Designing a minibinder for a Methanogenium universal stress protein

The target is a universal stress protein from Methanogenium.

Target sequence: MFSIILVATDGSSESMGAVRAAAEEALRHNASLHTICVTNPGAVQSMFVSPQTDAINVNYELVTEFLAEEAKKALEEAEKEAESLGLSVTPHPVWGDPREEILRCAEEIGADCIFVGSTGKTGIEELLLGSVSSSVVTHARVNTMVIRVEEKE

Starting binder: MKYPVAYVFKKEKDRYLVPARKGNILIWMVIISKGSEEEIKKEAKELLKEMGIEVEEVRFIKR

Predicted complex (target, then binder):
């Protein structure tokens, strides 16, 4: 039985599918729903090496504000999704390595289940995970649900 | 929706993968267990039921 569910989101459609699935289960079990969005400091460094970005002209403060706003948007979208089902959420905006911060958050809140999205193939039991969801699946100390929503045809 | 069989795959020590479907949602459940094969099948069936997925049988697949 689920009491405290943590779902990770990065604002992608894949993660929003996981958010909706987690919210539906939280509602069914009368569980607390927590959302986490981790902003990776390494993403700032990647923008410096992009061909579209002149590293000399990049303003760290502007980039960090942009990344913080993107995380806020992701958490707000997750909140809207859960509210459409009648459920409130506890958001966790965090800076750091998502592979570590998701697990730390789960421990801190006492989550008994973690939901993550998948971009992997379906069918023949092959599951393609990104580095974040793969790390969660490998290292979590509670059960994990990897969610993919198929598009309607 | 009711499925006749669900499958459990060993992913690594103490971690087992249980793929399932709930409408248009694909769920890969990752179960942490130190139990026997029979205990793990029971745990999988219970977790599937918690997710609202009833199955008639759980099979352990070795590959």
């Amino acid at each position: 039985m689920f009491s405290i569910i943590l779902v990770a989101t990065d604002g992608s459609s894949e993660s929003m599918g996981a958010v909706r699935a987690a919210a539906e289960e939280a509602l069914r079990h009368n569980a607390s729903l927590h959302t986490i969005c981790v902003t990776n400091p390494g993403a700032v460094q990647s923008m410096f090496v992009s061909p579209q970005t002149d590293a000399i002209n990049v303003n760290y403060e502007l980039v960090t504000e942009f990344l913080a706003e993107e995380a806020k948007k992701a958490l707000e979208e997750a909140e809207k999704e859960a509210e459409s089902l009648g459920l409130s959420v506890t958001p966790h905006p965090v800076w750091g390595d998502p592979r570590e911060e998701i697990l730390r958050c789960a421990e801190e809140i006492g989550a008994d289940c973690i939901f993550v999205g998948s971009t992997g193939k379906t069918g023949i039991e092959e599951l393609l995970l990104g580095s974040v969801s793969s790390s969660v699946v490998t290292h979590a100390r509670v059960n994990t649900m990897v969610i993919r929503v198929e598009e309607k045809e | 929706m009711k499925y006749p069989v669900a499958y459990v795959f060993k992913k690594e020590k103490d971690r087992y993968l249980v793929p399932a479907r709930k409408g248009n949602i694909l769920i890969w459940m990752v179960i942490i267990s130190k139990g026997s094969e029979e205990e793990i099948k029971k745990e999988a069936k219970e977790l599937l039921k918690e997710m609202g997925i009833e199955v008639e049988e759980v099979r352990f697949i070795k590959r």

All structures and outcomes here are computed, not measured, with each change judged by how a prediction model rates the interface.

Round 1. Is a binder with p.Asn24Glu and p.Ile27Tyr predicted to bind better or worse than the starting design? Loop residue Asn24 hydrogen-bonds to the backbone of the target's Glu150. Ile27, in the binder's third strand, rests against the target's Met145 and Ile147.

Prediction: Worse, so the starting design remains the current lead. Glu24 keeps only the backbone-to-backbone bond. Tyr27 trades the target's Met145 for Ala21, and the binder's Met51 loses the target's Phe115 and Met145. The ring may crowd this hydrophobic patch, and Glu24 may repel Glu150.

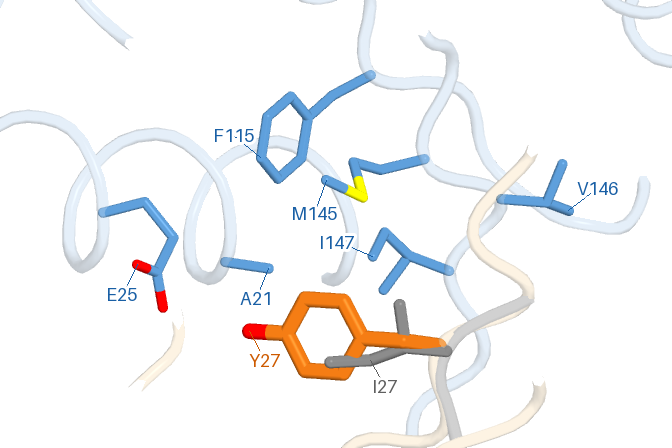
p.Ile27Tyr near the target's Ala21, Met145 and Ile147, with the old side chain gray, the new one orange and target residues blue. These views use one predicted model apiece and draw its polar contacts as dashes; the text counts only contacts that most of the models share.

Round 2. Are p.Arg21Phe and p.Ile27Glu worth making? Arg21, in the second strand, forms a salt bridge with the target's Glu150, while Ile27 covers its Met145 and Ile147.

Prediction: Probably not; binding is expected to fall sharply. The model cannot place this variant reliably. Burying a charge among hydrophobic side chains is a plausible cause, although the salt bridge is removed too.

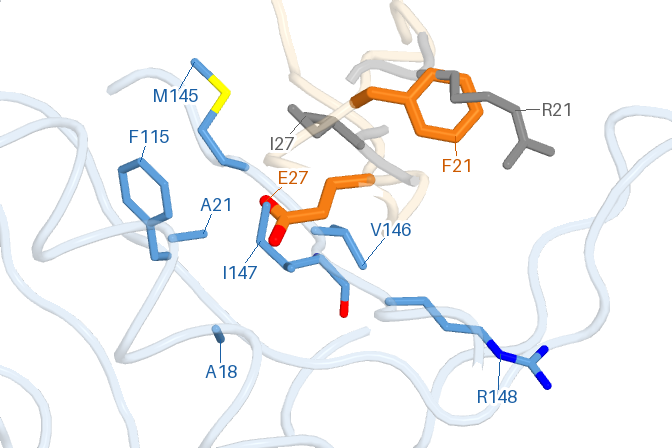
p.Arg21Phe and p.Ile27Glu, overlaid on the earlier pose near the target's Met145, Ile147 and Arg148.

Round 3. Do p.Arg21Lys and p.Leu26Ala do anything to predicted binding? Arg21 pairs with the target's Glu150. Leu26, in the third strand, leans on the target's Arg148 and Glu150 and shares backbone hydrogen bonding with Arg148.

Prediction: Not really; they look neutral. Lys21 only grazes Glu150, and Ala26 retains just the backbone bonding. Neither the salt bridge nor the leucine appears essential.

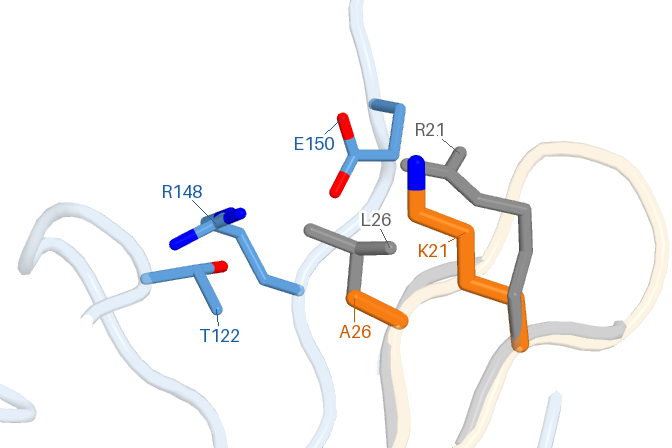
p.Leu26Ala and p.Arg21Lys beside the target's Arg148 and Glu150.

Round 4. With p.Ile31Arg and p.Glu50Val, is the binder expected to lose grip? Ile31, in the third strand, just brushes the target's Asn143. Glu50, in the binder's helix, lies against the target's His29 and hydrogen-bonds through its backbone to Arg28 and His29.

Prediction: Yes, its modelled grip loosens greatly, and no dependable pose emerges. Valine suits helices poorly, and arginine could disturb the binder's own packing, but neither explanation is tested alone.

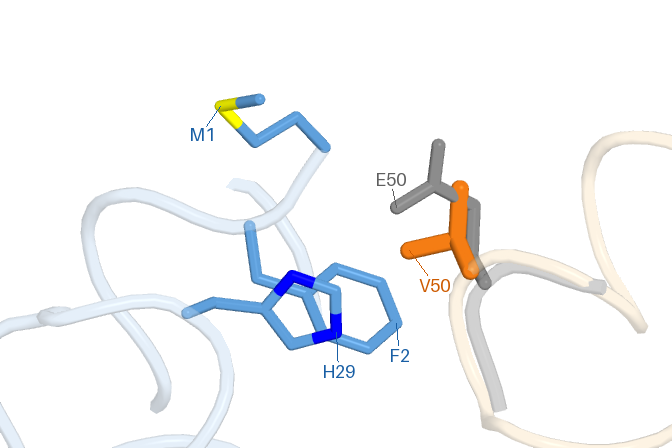
p.Glu50Val, superimposed on the earlier pose by the target's Met1, Phe2 and His29.

Round 5. Would ordering p.Lys22Arg with p.Leu26Ser be expected to give a better binder? Lys22, in the second strand, forms a salt bridge with the target's Glu25, close to its similarly charged Arg28. Leu26 touches the target's Arg148 and Glu150.

Prediction: No, an equivalent one. Arg22 reaches the target's Glu24 as well as Glu25, and Ser26 hydrogen-bonds to Glu150, but the binder's Arg21 loses its salt bridge. These polar gains and losses may cancel.

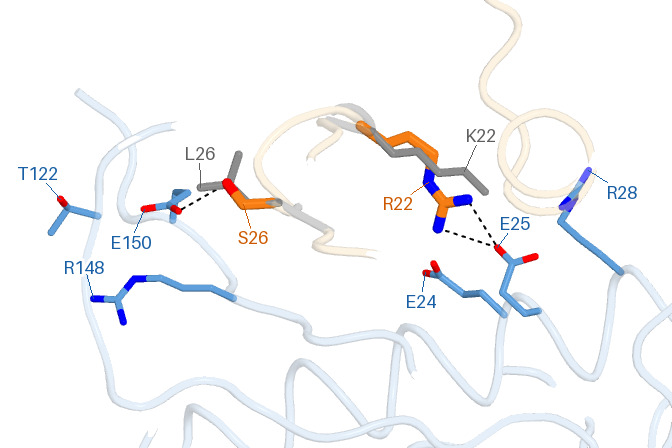
p.Leu26Ser and p.Lys22Arg with the target's Glu24, Glu25, Arg148 and Glu150.

Round 6. Is a variant with p.Glu12Met and p.Leu26Ile predicted to bind better or worse than the current lead? Glu12, in the first strand, hardly meets the target's Thr138. Leu26 sits against the target's Arg148 and Glu150.

Prediction: Better, and this becomes the current lead. Met12 settles onto Thr138, and Ile26 reaches the target's Ile124 while keeping its backbone pairing. The binder's Leu17 and Pro19 also engage the target's Leu127 and Ile124, respectively. Wider hydrophobic coverage probably helps, as may isoleucine's preference for strands, though the credit cannot be divided.

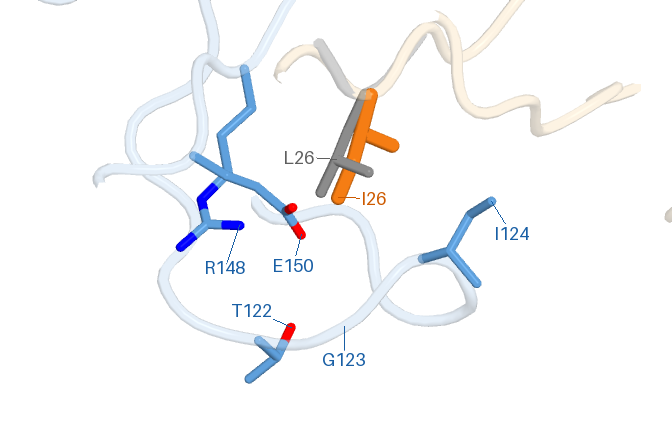
p.Leu26Ile near the target's Ile124, Arg148 and Glu150.

Round 7. Is it worth trying p.Ile26Thr and p.Trp28Tyr? Ile26 contacts the target's Ile124 and Glu150. Trp28, further along the strand, nestles among the target's Ile124, Glu126, Leu127, Val146 and Arg148, hydrogen-bonding to the backbones of Ile124 and Val146.

Prediction: Not for binding; no change is expected. Both residues let go of Ile124, but Thr26 hydrogen-bonds to Glu150, and Tyr28 to Arg148. The new bonds may offset the reduced packing.

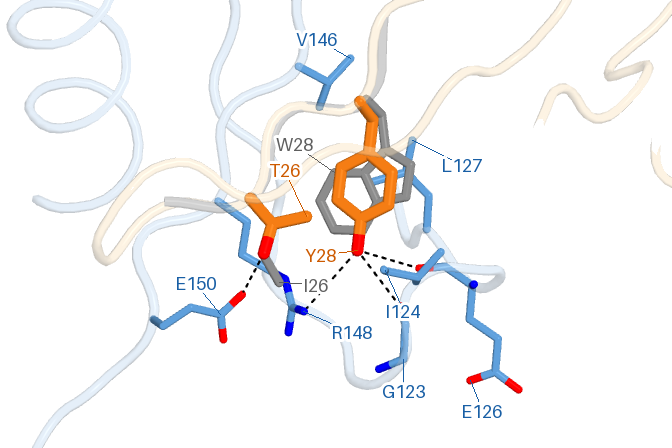
p.Trp28Tyr and p.Ile26Thr among the target's Ile124, Leu127, Val146, Arg148 and Glu150.

Round 8. Do p.Leu17Ala and p.Ile27Arg affect computed binding at all? Leu17, in the second strand, touches the target's Leu127, and Ile27 lies over its Met145 and Ile147.

Prediction: Yes, they are expected to weaken it. Ala17 scarcely reaches Leu127. Arg27 keeps the old contacts and adds salt bridges to the target's Glu24 and Glu25, yet the binder's Ile25 leaves the target's Ile147 and Val149. Charge pairing apparently fails to repay the lost hydrophobic contact.

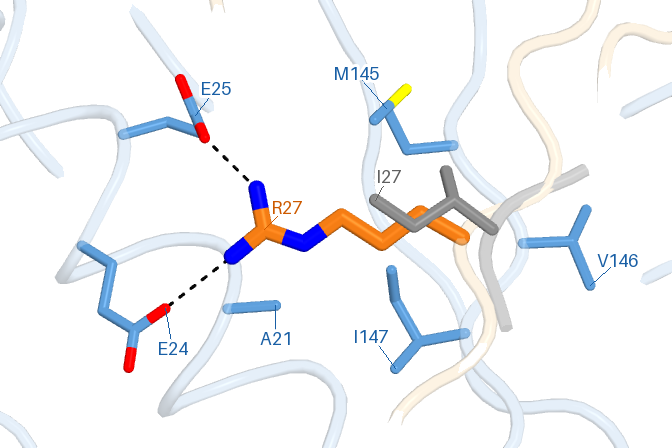
p.Ile27Arg beside the target's Glu24, Glu25, Met145 and Ile147.

Round 9. Are p.Ile27Trp and p.Val30Tyr expected to cost the binder its grip? Ile27 meets the target's Met145 and Ile147. Val30, on the same strand, contacts the target's Val137 and pairs with its Thr144.

Prediction: Yes, the computed grip loosens. Trp27 additionally touches the target's Ala21, Glu25 and Phe115, and Tyr30 its Val146, but the binder's Leu17 and Ile25 lose their packing. The large rings may prevent their neighbours from seating closely.

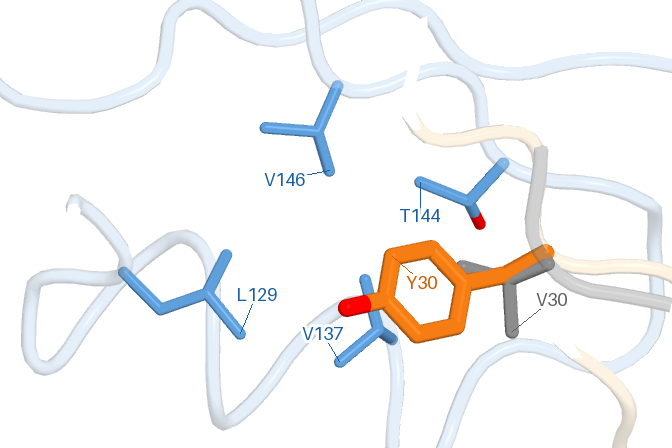
p.Val30Tyr among the target's Leu129, Val137, Thr144 and Val146.

Round 10. Is a variant with p.Phe9Tyr and p.Leu47Val predicted to be a better binder to order? Phe9, in the first strand, has no lasting target contact. Leu47, in the helix, presses against the target's Phe2 and Met145.

Prediction: Yes, it is modelled as a better binder and takes over as the current lead. Tyr9 also makes no lasting contact, and Val47 only skims the target's Asn143 and Met145. The binder's Met51 regains the target's Phe115, lost in round 6, but the contacts do not clearly explain the gain.

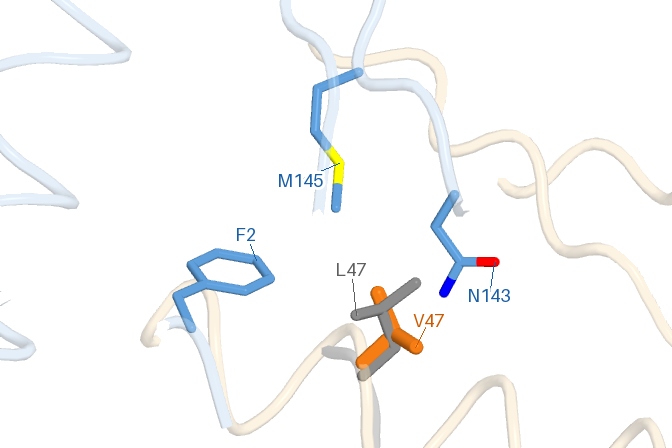
p.Leu47Val near the target's Phe2, Asn143 and Met145.

Round 11. With p.Ile32Pro and p.Val47Leu, is the design expected to bind better or worse than the current lead? Ile32, in the third strand, lies against the target's Arg141 and Val142 and hydrogen-bonds through its backbone to Asn143. Val47 makes only glancing contact.

Prediction: Neither; about the same. Pro32, lacking an amide hydrogen, loses the bond but still touches those target residues. Leu47 recovers the target's Phe2 and Met145. Either the changes offset each other or valine matters little at 47.

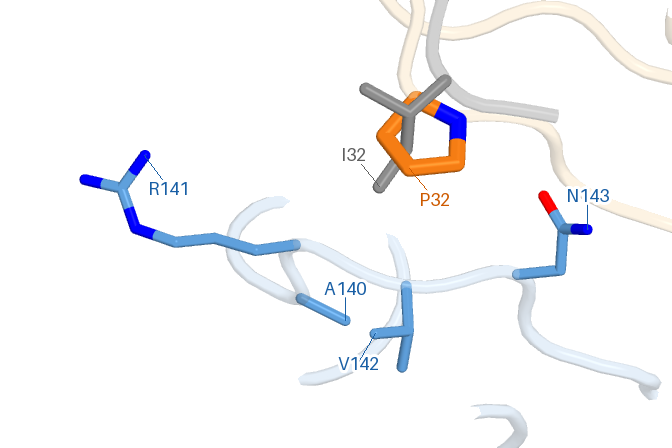
p.Ile32Pro against the target's Arg141, Val142 and Asn143.

Round 12. How about p.Lys10Leu and p.Trp28Tyr: are they worthwhile? Lys10, in the first strand, has no consistent target partner. Trp28 sits among the target's Ile124, Leu127, Val146 and Arg148.

Prediction: Probably not; binding is expected to drop. Leu10 finds no partner either. Tyr28 keeps those neighbours and adds hydrogen bonds, while the binder's Pro19 loses the target's Ile124 and its Val30 loses packing with Thr144. Since Tyr28 was tolerated in round 7, the cause could be Leu10 or the changed context.

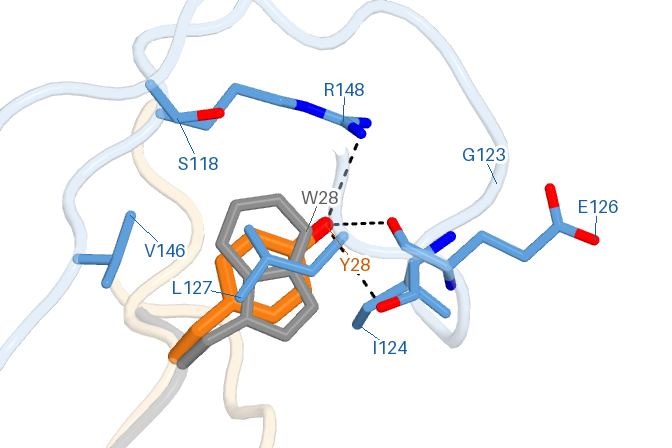
p.Trp28Tyr with the target's Ile124, Glu126, Leu127, Val146 and Arg148.

Round 13. Do p.Arg15Leu and p.Trp28Ile make any difference to predicted binding? Arg15, in the second strand, hydrogen-bonds to the backbone of the target's Val137, Thr138 and Ala140, at a helix end. Trp28 spans the target's Ile124, Leu127, Val146 and Arg148.

Prediction: Yes, modelled binding weakens severely, leaving the binder's placement uncertain. Leucine's side chain cannot cap a helix with hydrogen bonds, and isoleucine lacks tryptophan's broad face. Either loss could be responsible.

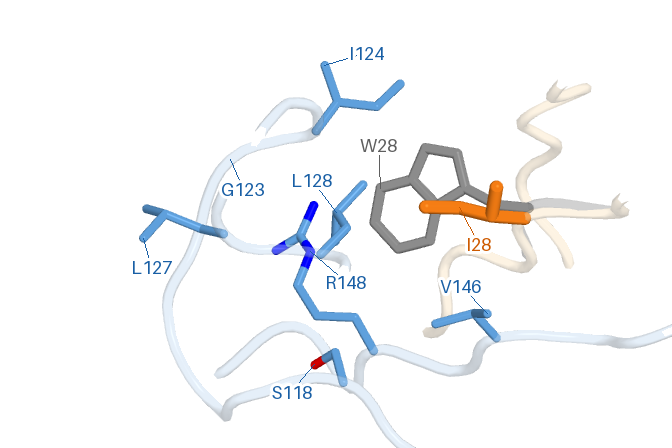
p.Trp28Ile near the target's Ile124, Leu127, Val146 and Arg148.

Round 14. If p.Ile32Ala and p.Glu50Gly were made, would the modelled grip slacken? Ile32 touches the target's Arg141 and Val142. Glu50 now hydrogen-bonds to the target's Met1 as well as Arg28 and His29.

Prediction: Yes, it is expected to loosen. Ala32 gives up Arg141, and Gly50 holds only His29. The smaller residues probably leave these edges less supported, and glycine may destabilize the binder's helix.

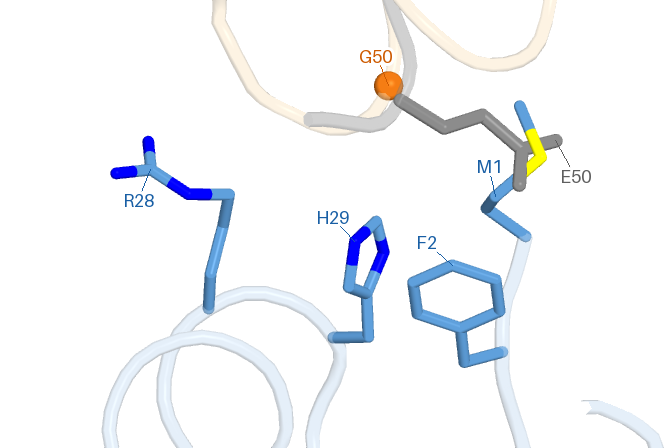
p.Glu50Gly by the target's Met1, Phe2, Arg28 and His29.

Round 15. Would ordering p.Arg15Gln with p.Met51Tyr improve on the current lead? Arg15 caps the target's helix and rests on its Thr138 and His139. Met51, in the binder's helix, fits among the target's Phe2, Glu25, Phe115 and Met145.

Prediction: No, a much worse binder is expected. Gln15 still bonds to Val137 and Thr138 but loses Ala140 and the packing, while Tyr51 loses Met145. Arginine's reach and charge may suit the helix end, and flexible methionine may fit where a rigid ring cannot; the effects are not separated.

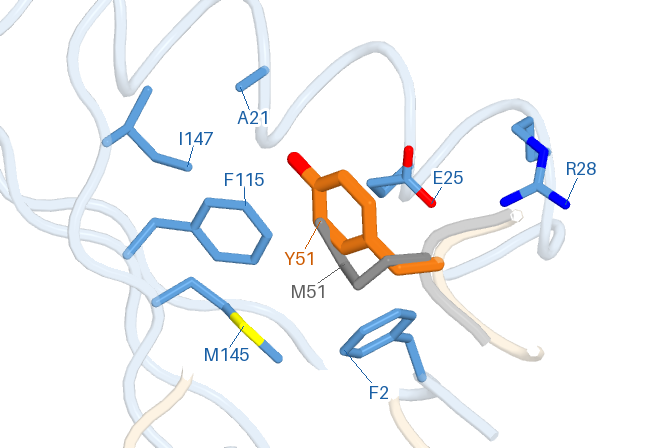
p.Met51Tyr among the target's Phe2, Glu25, Phe115 and Met145.

Round 16. Is a design with p.Leu17Arg and p.Val30Ile predicted to bind better or worse than the current lead? Leu17 touches the target's Leu127, and Val30 its Val137 and Thr144.

Prediction: Neither; they come out about level. Arg17 leaves Leu127 and only brushes the target's Glu125, while Ile30 preserves valine's contacts. The binder's Ile26 picks up Leu127, perhaps compensating.

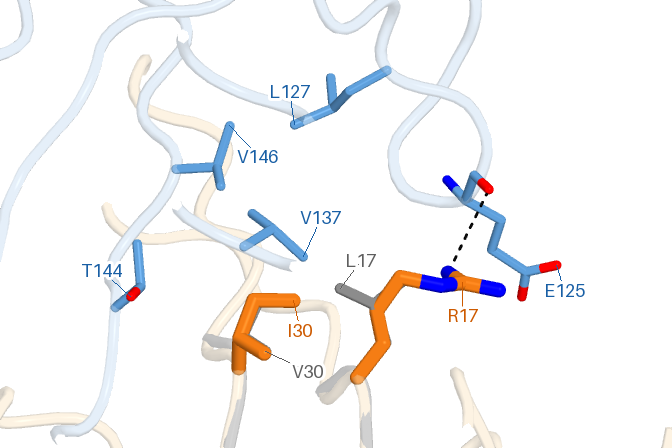
p.Val30Ile and p.Leu17Arg near the target's Glu125, Leu127, Val137 and Thr144.

The best design comes from round 10 and carries p.Phe9Tyr, p.Glu12Met, p.Leu26Ile and p.Leu47Val. It is predicted to bind far better than the starting design, with a confidently modelled interface.

Final binder: MKYPVAYVYKKMKDRYLVPARKGNIIIWMVIISKGSEEEIKKEAKEVLKEMGIEVEEVRFIKR

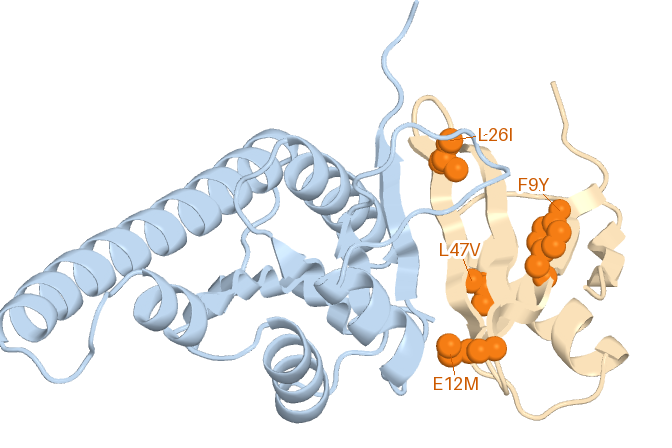
The final complex, with the target pale blue, the binder pale orange and side chains that differ from the start as orange spheres.

What does this target want from a binder? The predictions favor a strand whose backbone, at binder positions 26, 28 and 30, pairs with the target's Arg148, Val146 and Thr144. Along it they favor isoleucine at 27 over the target's Met145 and Ile147, an aromatic at 28, most safely tryptophan, and valine or isoleucine at 30. Around it they favor Arg15 at the target's helix end, Met51 by its Phe2 and Phe115, and Glu50 by its His29. The best design also has Met12 on the target's Thr138 and Ile26 on its Ile124, though position 26 tolerates smaller residues and the Arg21 salt bridge seems dispensable.

Because substitutions came in pairs, each preference is an inference. The predictions argue against charges or bulky rings at binder position 27, replacing Arg15, valine or glycine at 50, and adding contacts that displace the surrounding hydrophobic packing.